Interviewer: The target is a bacterial amino acid-binding protein: MILKRLSPGFAICKLPADAKLPDWSTQASLFFIARTDDELSIICPQSEVPAEIEASRDWICFRVDGDLDFEEIGVVARVSAPIADAGISLFLVSTHDRDYVLVHADNVTQAIDIYRDNGFTILNEDA

The starting design is an 80-residue minibinder: SKSALERAMDHASDLIDELAEMGLDKATLAVPALPDKITGKEFRELKEFVRDKAESLGMKVELAFMGKLDAKEAKELASQ

This is the structural model for those sequences.
Amino acid sequence: MILKRLSPGFAICKLPADAKLPDWSTQASLFFIARTDDELSIICPQSEVPAEIEASRDWICFRVDGDLDFEEIGVVARVSAPIADAGISLFLVSTHDRDYVLVHADNVTQAIDIYRDNGFTILNEDA
Amino acid sequence: SKSALERAMDHASDLIDELAEMGLDKATLAVPALPDKITGKEFRELKEFVRDKAESLGMKVELAFMGKLDAKEAKELASQ
């Protein structure tokens, strides 16, 4: 199974639940948006996020490459369990066609070592 | 009062309207991973609602789930 490390660092942004979508949140080709009763959450490349925005920055995004079944529990468990066993926090985004795992830069070297030990191939996305 | 599913549909509908006003023709919306808020059946209903709403505006919107796992939650998941 291949994990591609995406080249930009990502931010996980928290805005008020009733905020309108900011223009910066949709400028990149890859972004994720969620609204709940509690917040408007935005995940996007951190270079797009103004410095004053409340955000957790320096997240490294790995895209799971290969043939994926959206309902295949084994894929989600395989990408999250080894990191979880090591006590590393992660953020998972699962779409119909793609799974993404975000790990903070402070833990990324350890995460890569763990993934390689568990049979994953880590590739860098070309710029 | 509105159910969790109805609130999720309202939030998704508002986001899709905002994305359309911004001129986007595709996007990925996420819902928090919520086994305690909406059921798998409700998630399928939400997916159909989002698809129908987006198509009416000429958009392709994919619905994803997302979840943050801290070290405690990650250990609990790994122990299953």
């Amino acid at each position: 199974m291949i994990l591609k490390r995406l080249s930009p660092g990502f931010a996980i942004c928290k805005l008020p639940a009733d905020a309108k979508l900011p223009d910066w949140s949709t400028q990149a080709s890859l972004f994720f948006i969620a609204r709940t009763d509690d917040e408007l959450s935005i995940i996007c490349p951190q270079s797009e996020v103004p410095a004053e925005i409340e955000a957790s920055r320096d997240w490294i995004c790995f895209r799971v490459d290969g043939d994926l079944d959206f309902e295949e529990i084994g894929v989600v468990a395989r990408v999250s369990a080894p990191i979880a066993d090591a006590g590393i926090s992660l953020f998972l985004v699962s779409t119909h066609d793609r799974d993404y795992v975000l790990v903070h830069a402070d833990n990324v070297t350890q995460a890569i070592d763990i993934y390689r030990d568990n049979g994953f191939t880590i590739l860098n996305e070309d710029a | 009062s509105k159910s969790a599913l109805e609130r999720a549909m309202d939030h998704a509908s508002d986001l899709i309207d905002e994305l359309a006003e911004m001129g986007l023709d595709k996007a990925t919306l996420a819902v928090p991973a919520l086994p305690d808020k909406i059921t798998g059946k409700e998630f399928r209903e939400l997916k159909e609602f989002v698809r129908d709403k987006a198509e009416s505006l000429g958009m392709k919107v994919e619905l994803a789930f997302m979840g943050k796992l801290d070290a405690k939650e990650a250990k609990e998941l790994a122990s299953q």

How does it sit?

Designer: Every structure and outcome here is computed, not measured in a lab. The binder's first helix lies across target L21 and R35. Its first strand pairs with the target backbone at I33, its second with L90, L92 and S94, and its third helix meets target A84 and G87. This design is our initial reference.

Interviewer: Binder H11 rests on target R35 and T36 and hydrogen-bonds to D37, while binder A78 grazes target A81. Is H11Q+A78R worth synthesizing for tighter binding?

Designer: No, it is predicted to bind worse, and no reliable placement emerges. Either substitution could be responsible.

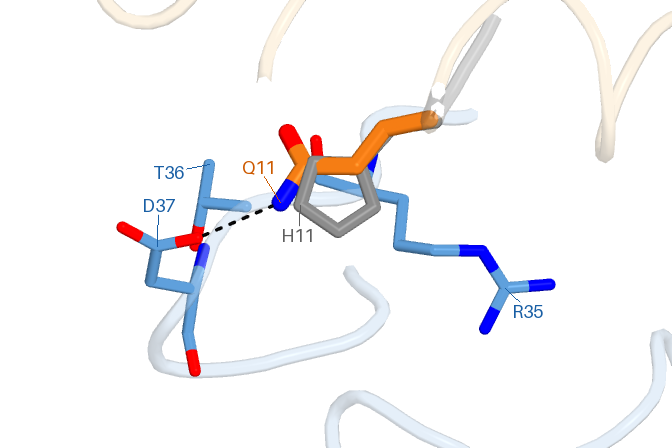
H11Q beside target R35, T36 and D37, with the old side chain gray, the new one orange and target residues blue. The close-ups each come from a single predicted structure, whose polar contacts are dashed; only those that persist from model to model count as bonds in the text.

Interviewer: Binder E18 touches target L21, hydrogen-bonds to its backbone and forms a salt bridge with R35. Does E18F help or harm?

Designer: It harms predicted binding badly and leaves the pose uncertain. Phenylalanine can make neither polar interaction, which probably explains the drop.

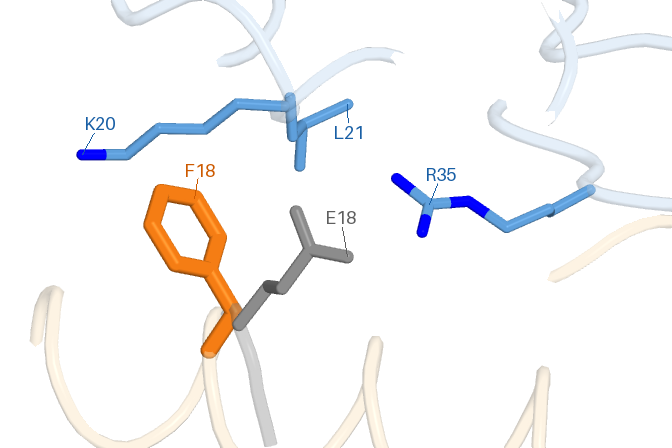
E18F with target K20, L21 and R35.

Interviewer: Binder T28 lies against target F32, and binder K68 against target F91. What would you anticipate from T28K+K68Q?

Designer: A predicted decline. Both contacts survive, and K28 adds packing on target T95 and a backbone hydrogen bond with I33, so the contacts don't explain it.

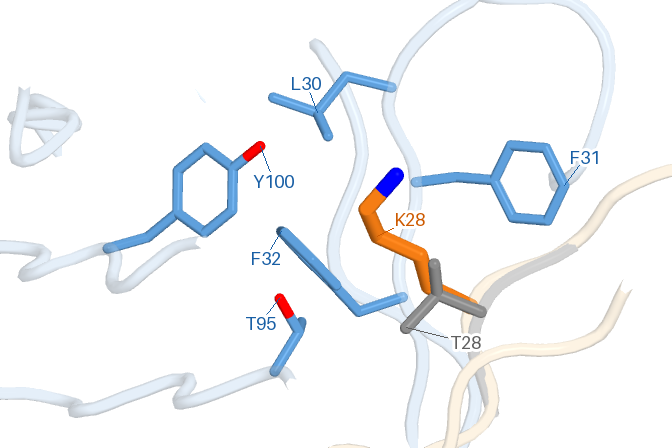
T28K with target L30, F31, F32, T95 and Y100.

Interviewer: Back to binder E18 and its links to target L21 and R35. Is E18Y predicted to be the better binder?

Designer: No, far worse, with no dependable pose. A hydroxyl on a bulky, neutral ring apparently cannot replace the carboxylate.

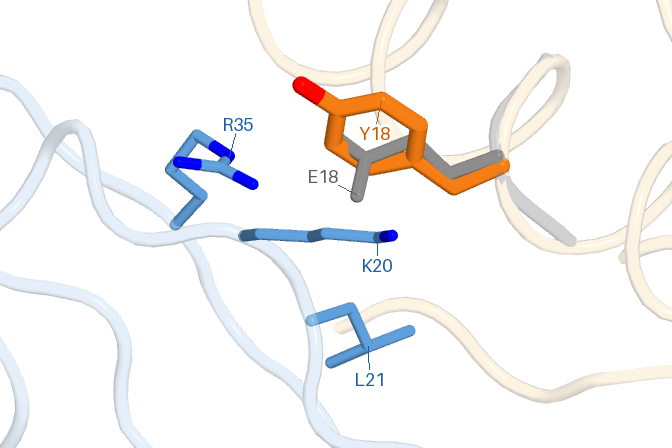
E18Y with target K20, L21 and R35.

Interviewer: Binder M66 nestles among target A34, I43, F91 and V93. Is M66A worth making?

Designer: Probably not; predicted binding looks unchanged. Alanine keeps only the contact with target V93, which suggests that filling this hydrophobic patch is optional. The reference keeps methionine.

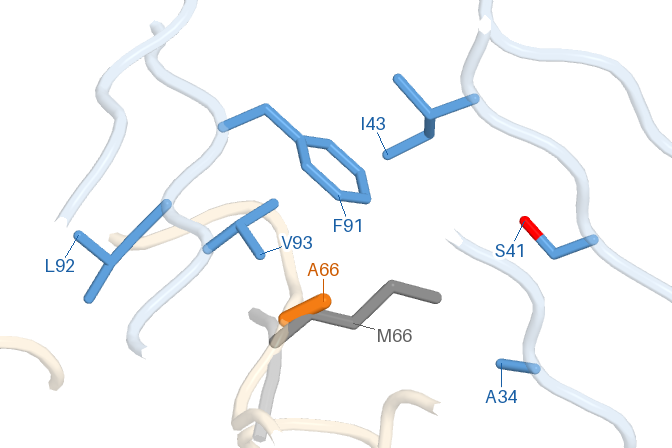
M66A with target A34, S41, I43, F91, L92 and V93.

Interviewer: Binder A64 sits against target T95. Plainly, does A64M help or harm?

Designer: It harms, by prediction, and the binder has no settled position. There may be too little room for a long side chain where the strands meet.

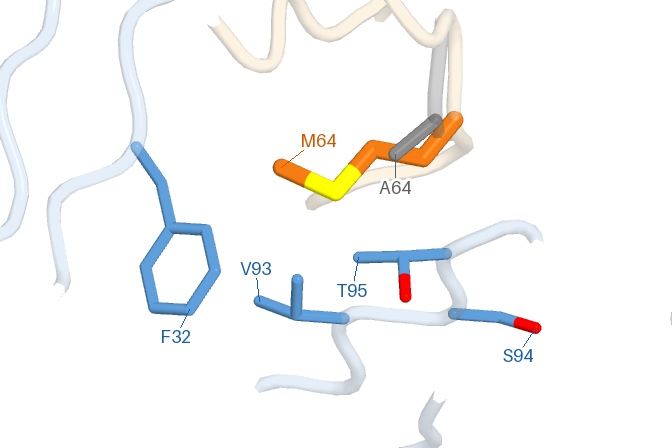
A64M with target F32, V93, S94 and T95.

Interviewer: Binder L29 only brushes target I33. What do you expect of L29F?

Designer: A decline in modelled binding. The ring still hardly reaches target I33. Binder H11 gains packing on target D37, and binder P32 on target A34, so the contacts leave the cause unclear.

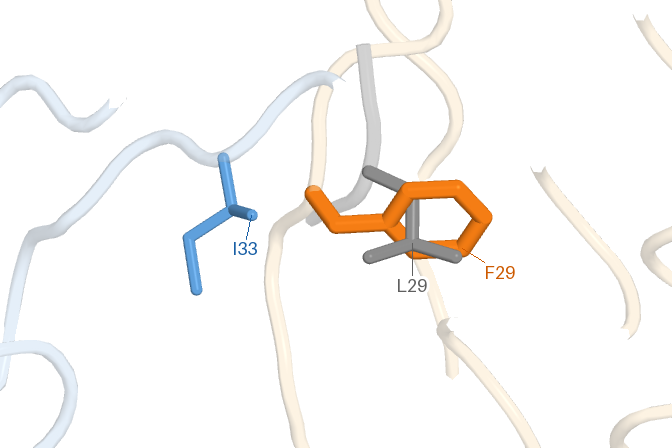
L29F with target I33.

Interviewer: Take binder H11 again, against target R35, T36 and D37. Is H11N predicted to bind better?

Designer: No, worse, although asparagine keeps the packing and the hydrogen bond. Histidine's ring may fit this spot better than an amide, which would also agree with the glutamine design.

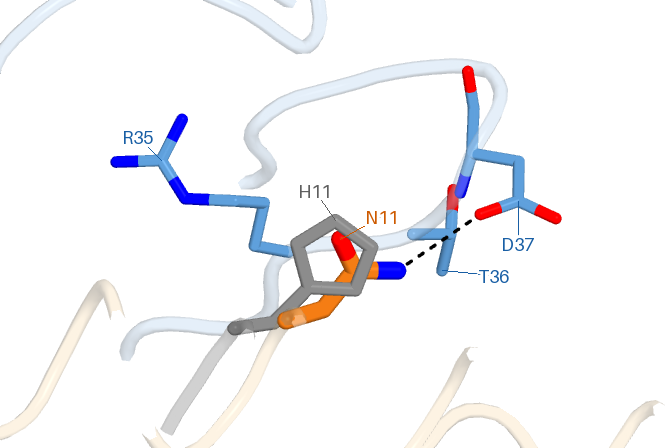
H11N with target R35, T36 and D37.

Interviewer: Is A64G, at the binder alanine touching target T95, worth synthesizing?

Designer: Yes, likely; predicted binding improves, and it becomes the reference. Glycine only skims target S94 and T95, but binder T28 gains a backbone hydrogen bond with target I33, binder L29 packs against that same residue, and binder M66 reaches target F32. Removing the methyl may let the strands settle closer, consistent with methionine faring poorly.

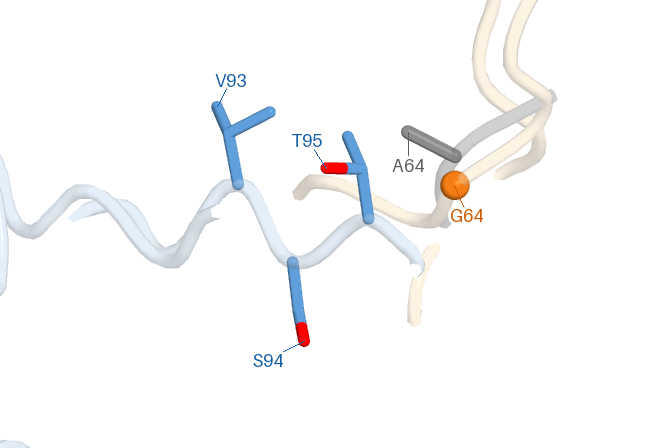
A64G with target V93, S94 and T95.

Interviewer: Binder F65 leans on target L92 and S94 and pairs with the S94 backbone. Does F65T help or harm?

Designer: It helps predicted binding and joins the reference. Threonine keeps only the backbone bond, while binder M66 trades contact with target I33 for F91. Branched at its beta carbon, threonine favors strands, so it may steady the pairing.

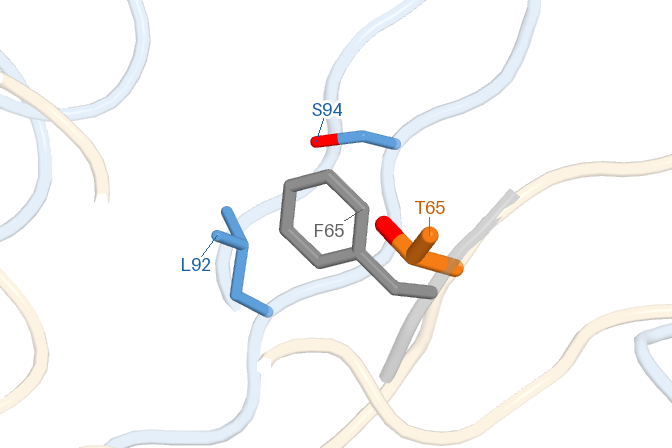
F65T with target L92 and S94.

Interviewer: Binder D36, in a loop, and E55, in the second helix, make no lasting target contact. What would you anticipate from D36P+E55K?

Designer: A predicted improvement, so both carry forward. Neither new residue holds the target, but the third helix shifts its contacts. Binder A71 leaves target A84 for G87 and a backbone hydrogen bond to S89, while binder L77 and A78 lose target V76 and A77. A stiffer loop or altered charge might act indirectly, but I can't credit either substitution alone.

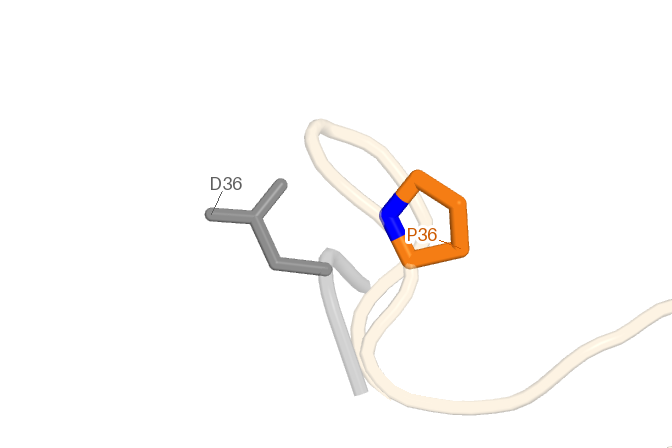
D36P, with the old binder laid onto the new pose and no target residue near enough to draw.

Interviewer: Binder L15 covers target L21, I33 and R35, and binder M66 touches target F32, A34, I43, F91 and V93. Is L15V+M66Y predicted to be better?

Designer: No, far worse. Valine loses target L21. Tyrosine hydrogen-bonds to target S41 but gives up F32, I43 and F91. Binder L29 also loses target I33, and binder A71 loses target G87 and S89. Since alanine was tolerated at 66, the trouble may be the ring's bulk, the shorter valine, or both.

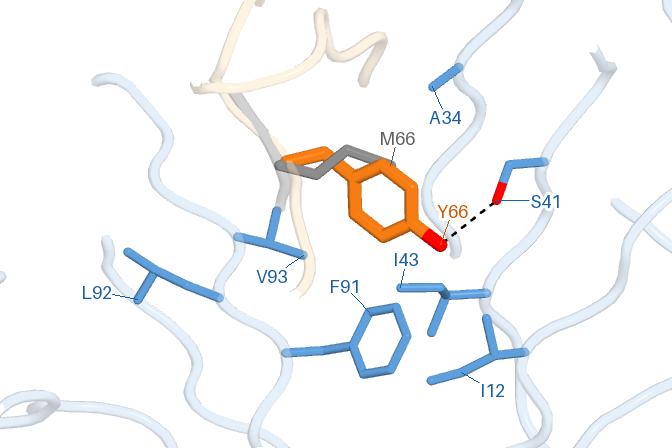
M66Y with target I12, A34, S41, I43, F91, L92 and V93.

Interviewer: Binder E18 holds target L21 and R35, and binder G67 pairs with the backbone of target L92. Is E18L+G67L worth making?

Designer: No, it is expected to bind far worse, and no trustworthy pose appears. Losing the carboxylate again could be enough, though leucine at 67 might also crowd the strand pairing.

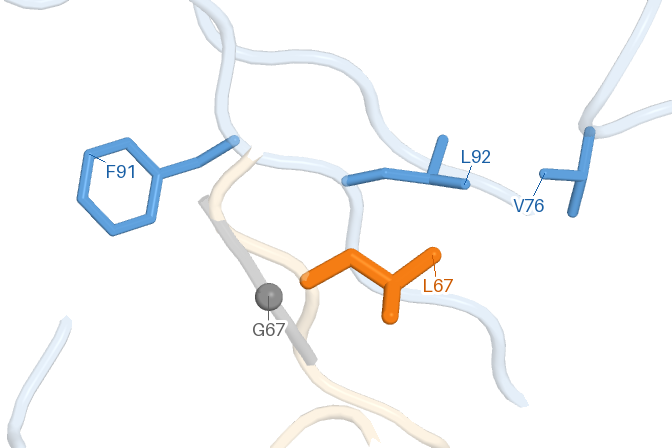
G67L with target V76, F91 and L92.

Interviewer: Binder A74 rests on target A84. Does A74Y help or harm?

Designer: It helps in the prediction and enters the reference. Tyrosine spans target A84 and D85 and hydrogen-bonds to D85, although binder E62 lets go of target H96. A larger side chain with a polar group seems to suit this helix surface.

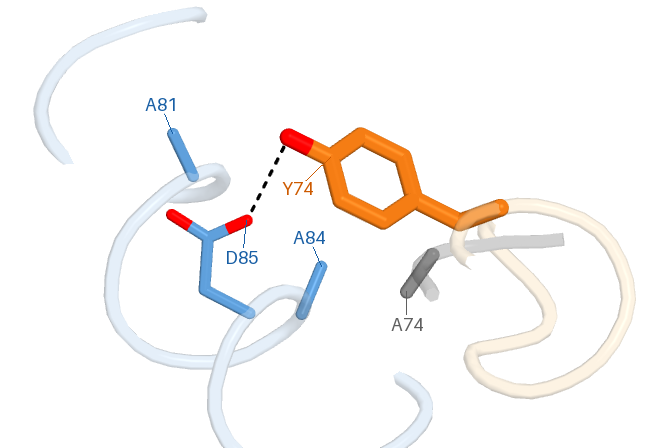
A74Y with target A81, A84 and D85.

Interviewer: Binder K47 grazes target H96, and binder Y74 has those contacts with target A84 and D85. What do you expect of K47R+Y74H?

Designer: Essentially no predicted change, so the reference stands. Arginine still only grazes target H96, and histidine keeps just target A84. Binder E62 regains hydrogen bonds to target T95 and the H96 backbone, perhaps offsetting the loss of D85.

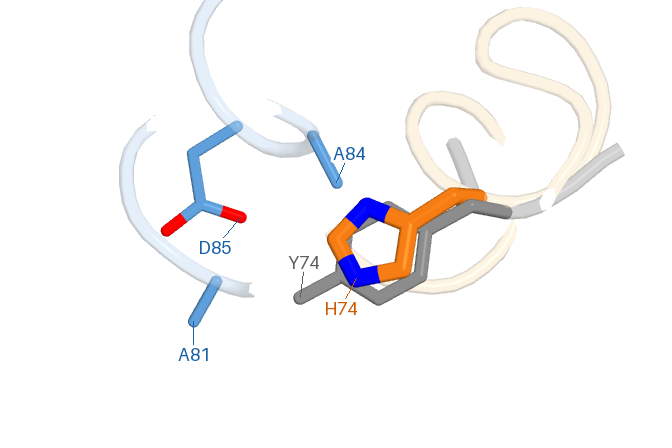
Y74H with target A81, A84 and D85.

Interviewer: Binder A27 touches target F31, and binder T28 packs against target F32 and pairs with the I33 backbone. Is A27M+T28V predicted to be better?

Designer: No, far worse, with no reliable placement. Extra bulk at 27 or the missing hydroxyl at 28 could disturb this strand, but the two can't be separated.

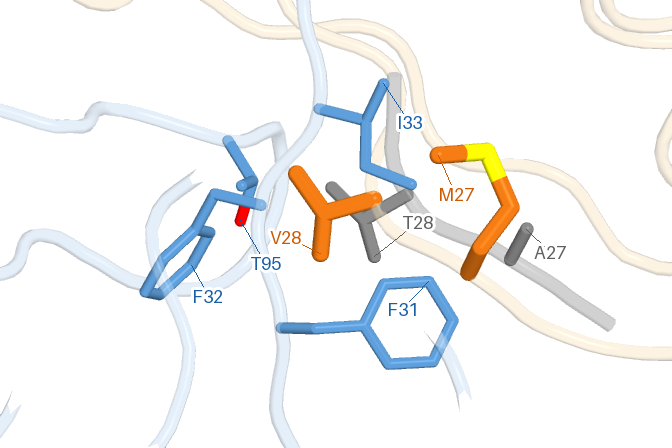
A27M+T28V with target F31, F32, I33 and T95.

Interviewer: Binder Y74 engages target A84 and D85, while binder K75 skims target A84 through G87. Is Y74W+K75R worth synthesizing?

Designer: Probably not; modelled binding is comparable, so neither is kept. Tryptophan lies on target A81 and A84 and still hydrogen-bonds to D85, while arginine makes no stable contact. The site seems to accept several rings.

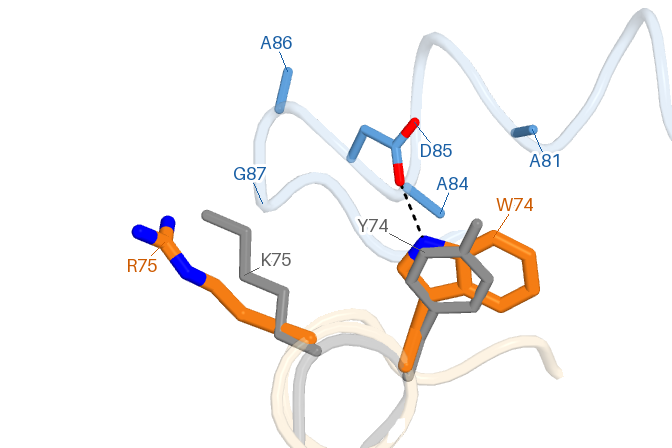
Y74W+K75R with target A81, A84, D85, A86 and G87.

Interviewer: Which design is best overall?

Designer: The one carrying D36P+E55K+A64G+F65T+A74Y: SKSALERAMDHASDLIDELAEMGLDKATLAVPALPPKITGKEFRELKEFVRDKAKSLGMKVELGTMGKLDAKEYKELASQ

It is predicted to bind far better than the start, with a confidently modelled interface.

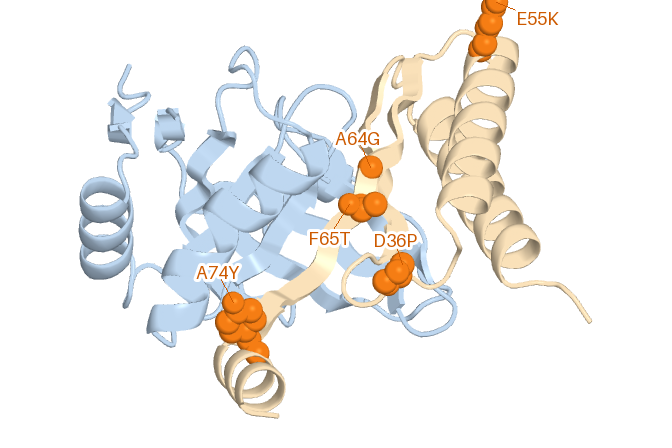
The final complex, with the target pale blue, the binder pale orange and side chains that differ from the start as orange spheres.

Interviewer: What does this target want from a binder?

Designer: The predictions favor two strands paired with the target backbone: binder 28 and 30 with target I33, and binder 65, 67 and 69 with target S94, L92 and L90. Along the second, they prefer glycine at 64 and threonine at 65, while 66 accepts methionine or alanine.

On the binder's first helix, they favor glutamate at 18 for target R35 and the L21 backbone, and histidine at 11 for target D37. The best design also keeps R7 against target D37 and L15 over target L21 and I33. On the third helix, they favor a ring with a polar group at 74, facing target A84 and D85.

They argue against hydrophobic or aromatic residues at binder 18, amides at 11, and added bulk at 29 or 64. The pairs T28K+K68Q, A27M+T28V and L15V+M66Y are also disfavored, while D36P+E55K is favored despite making no steady contact with the target.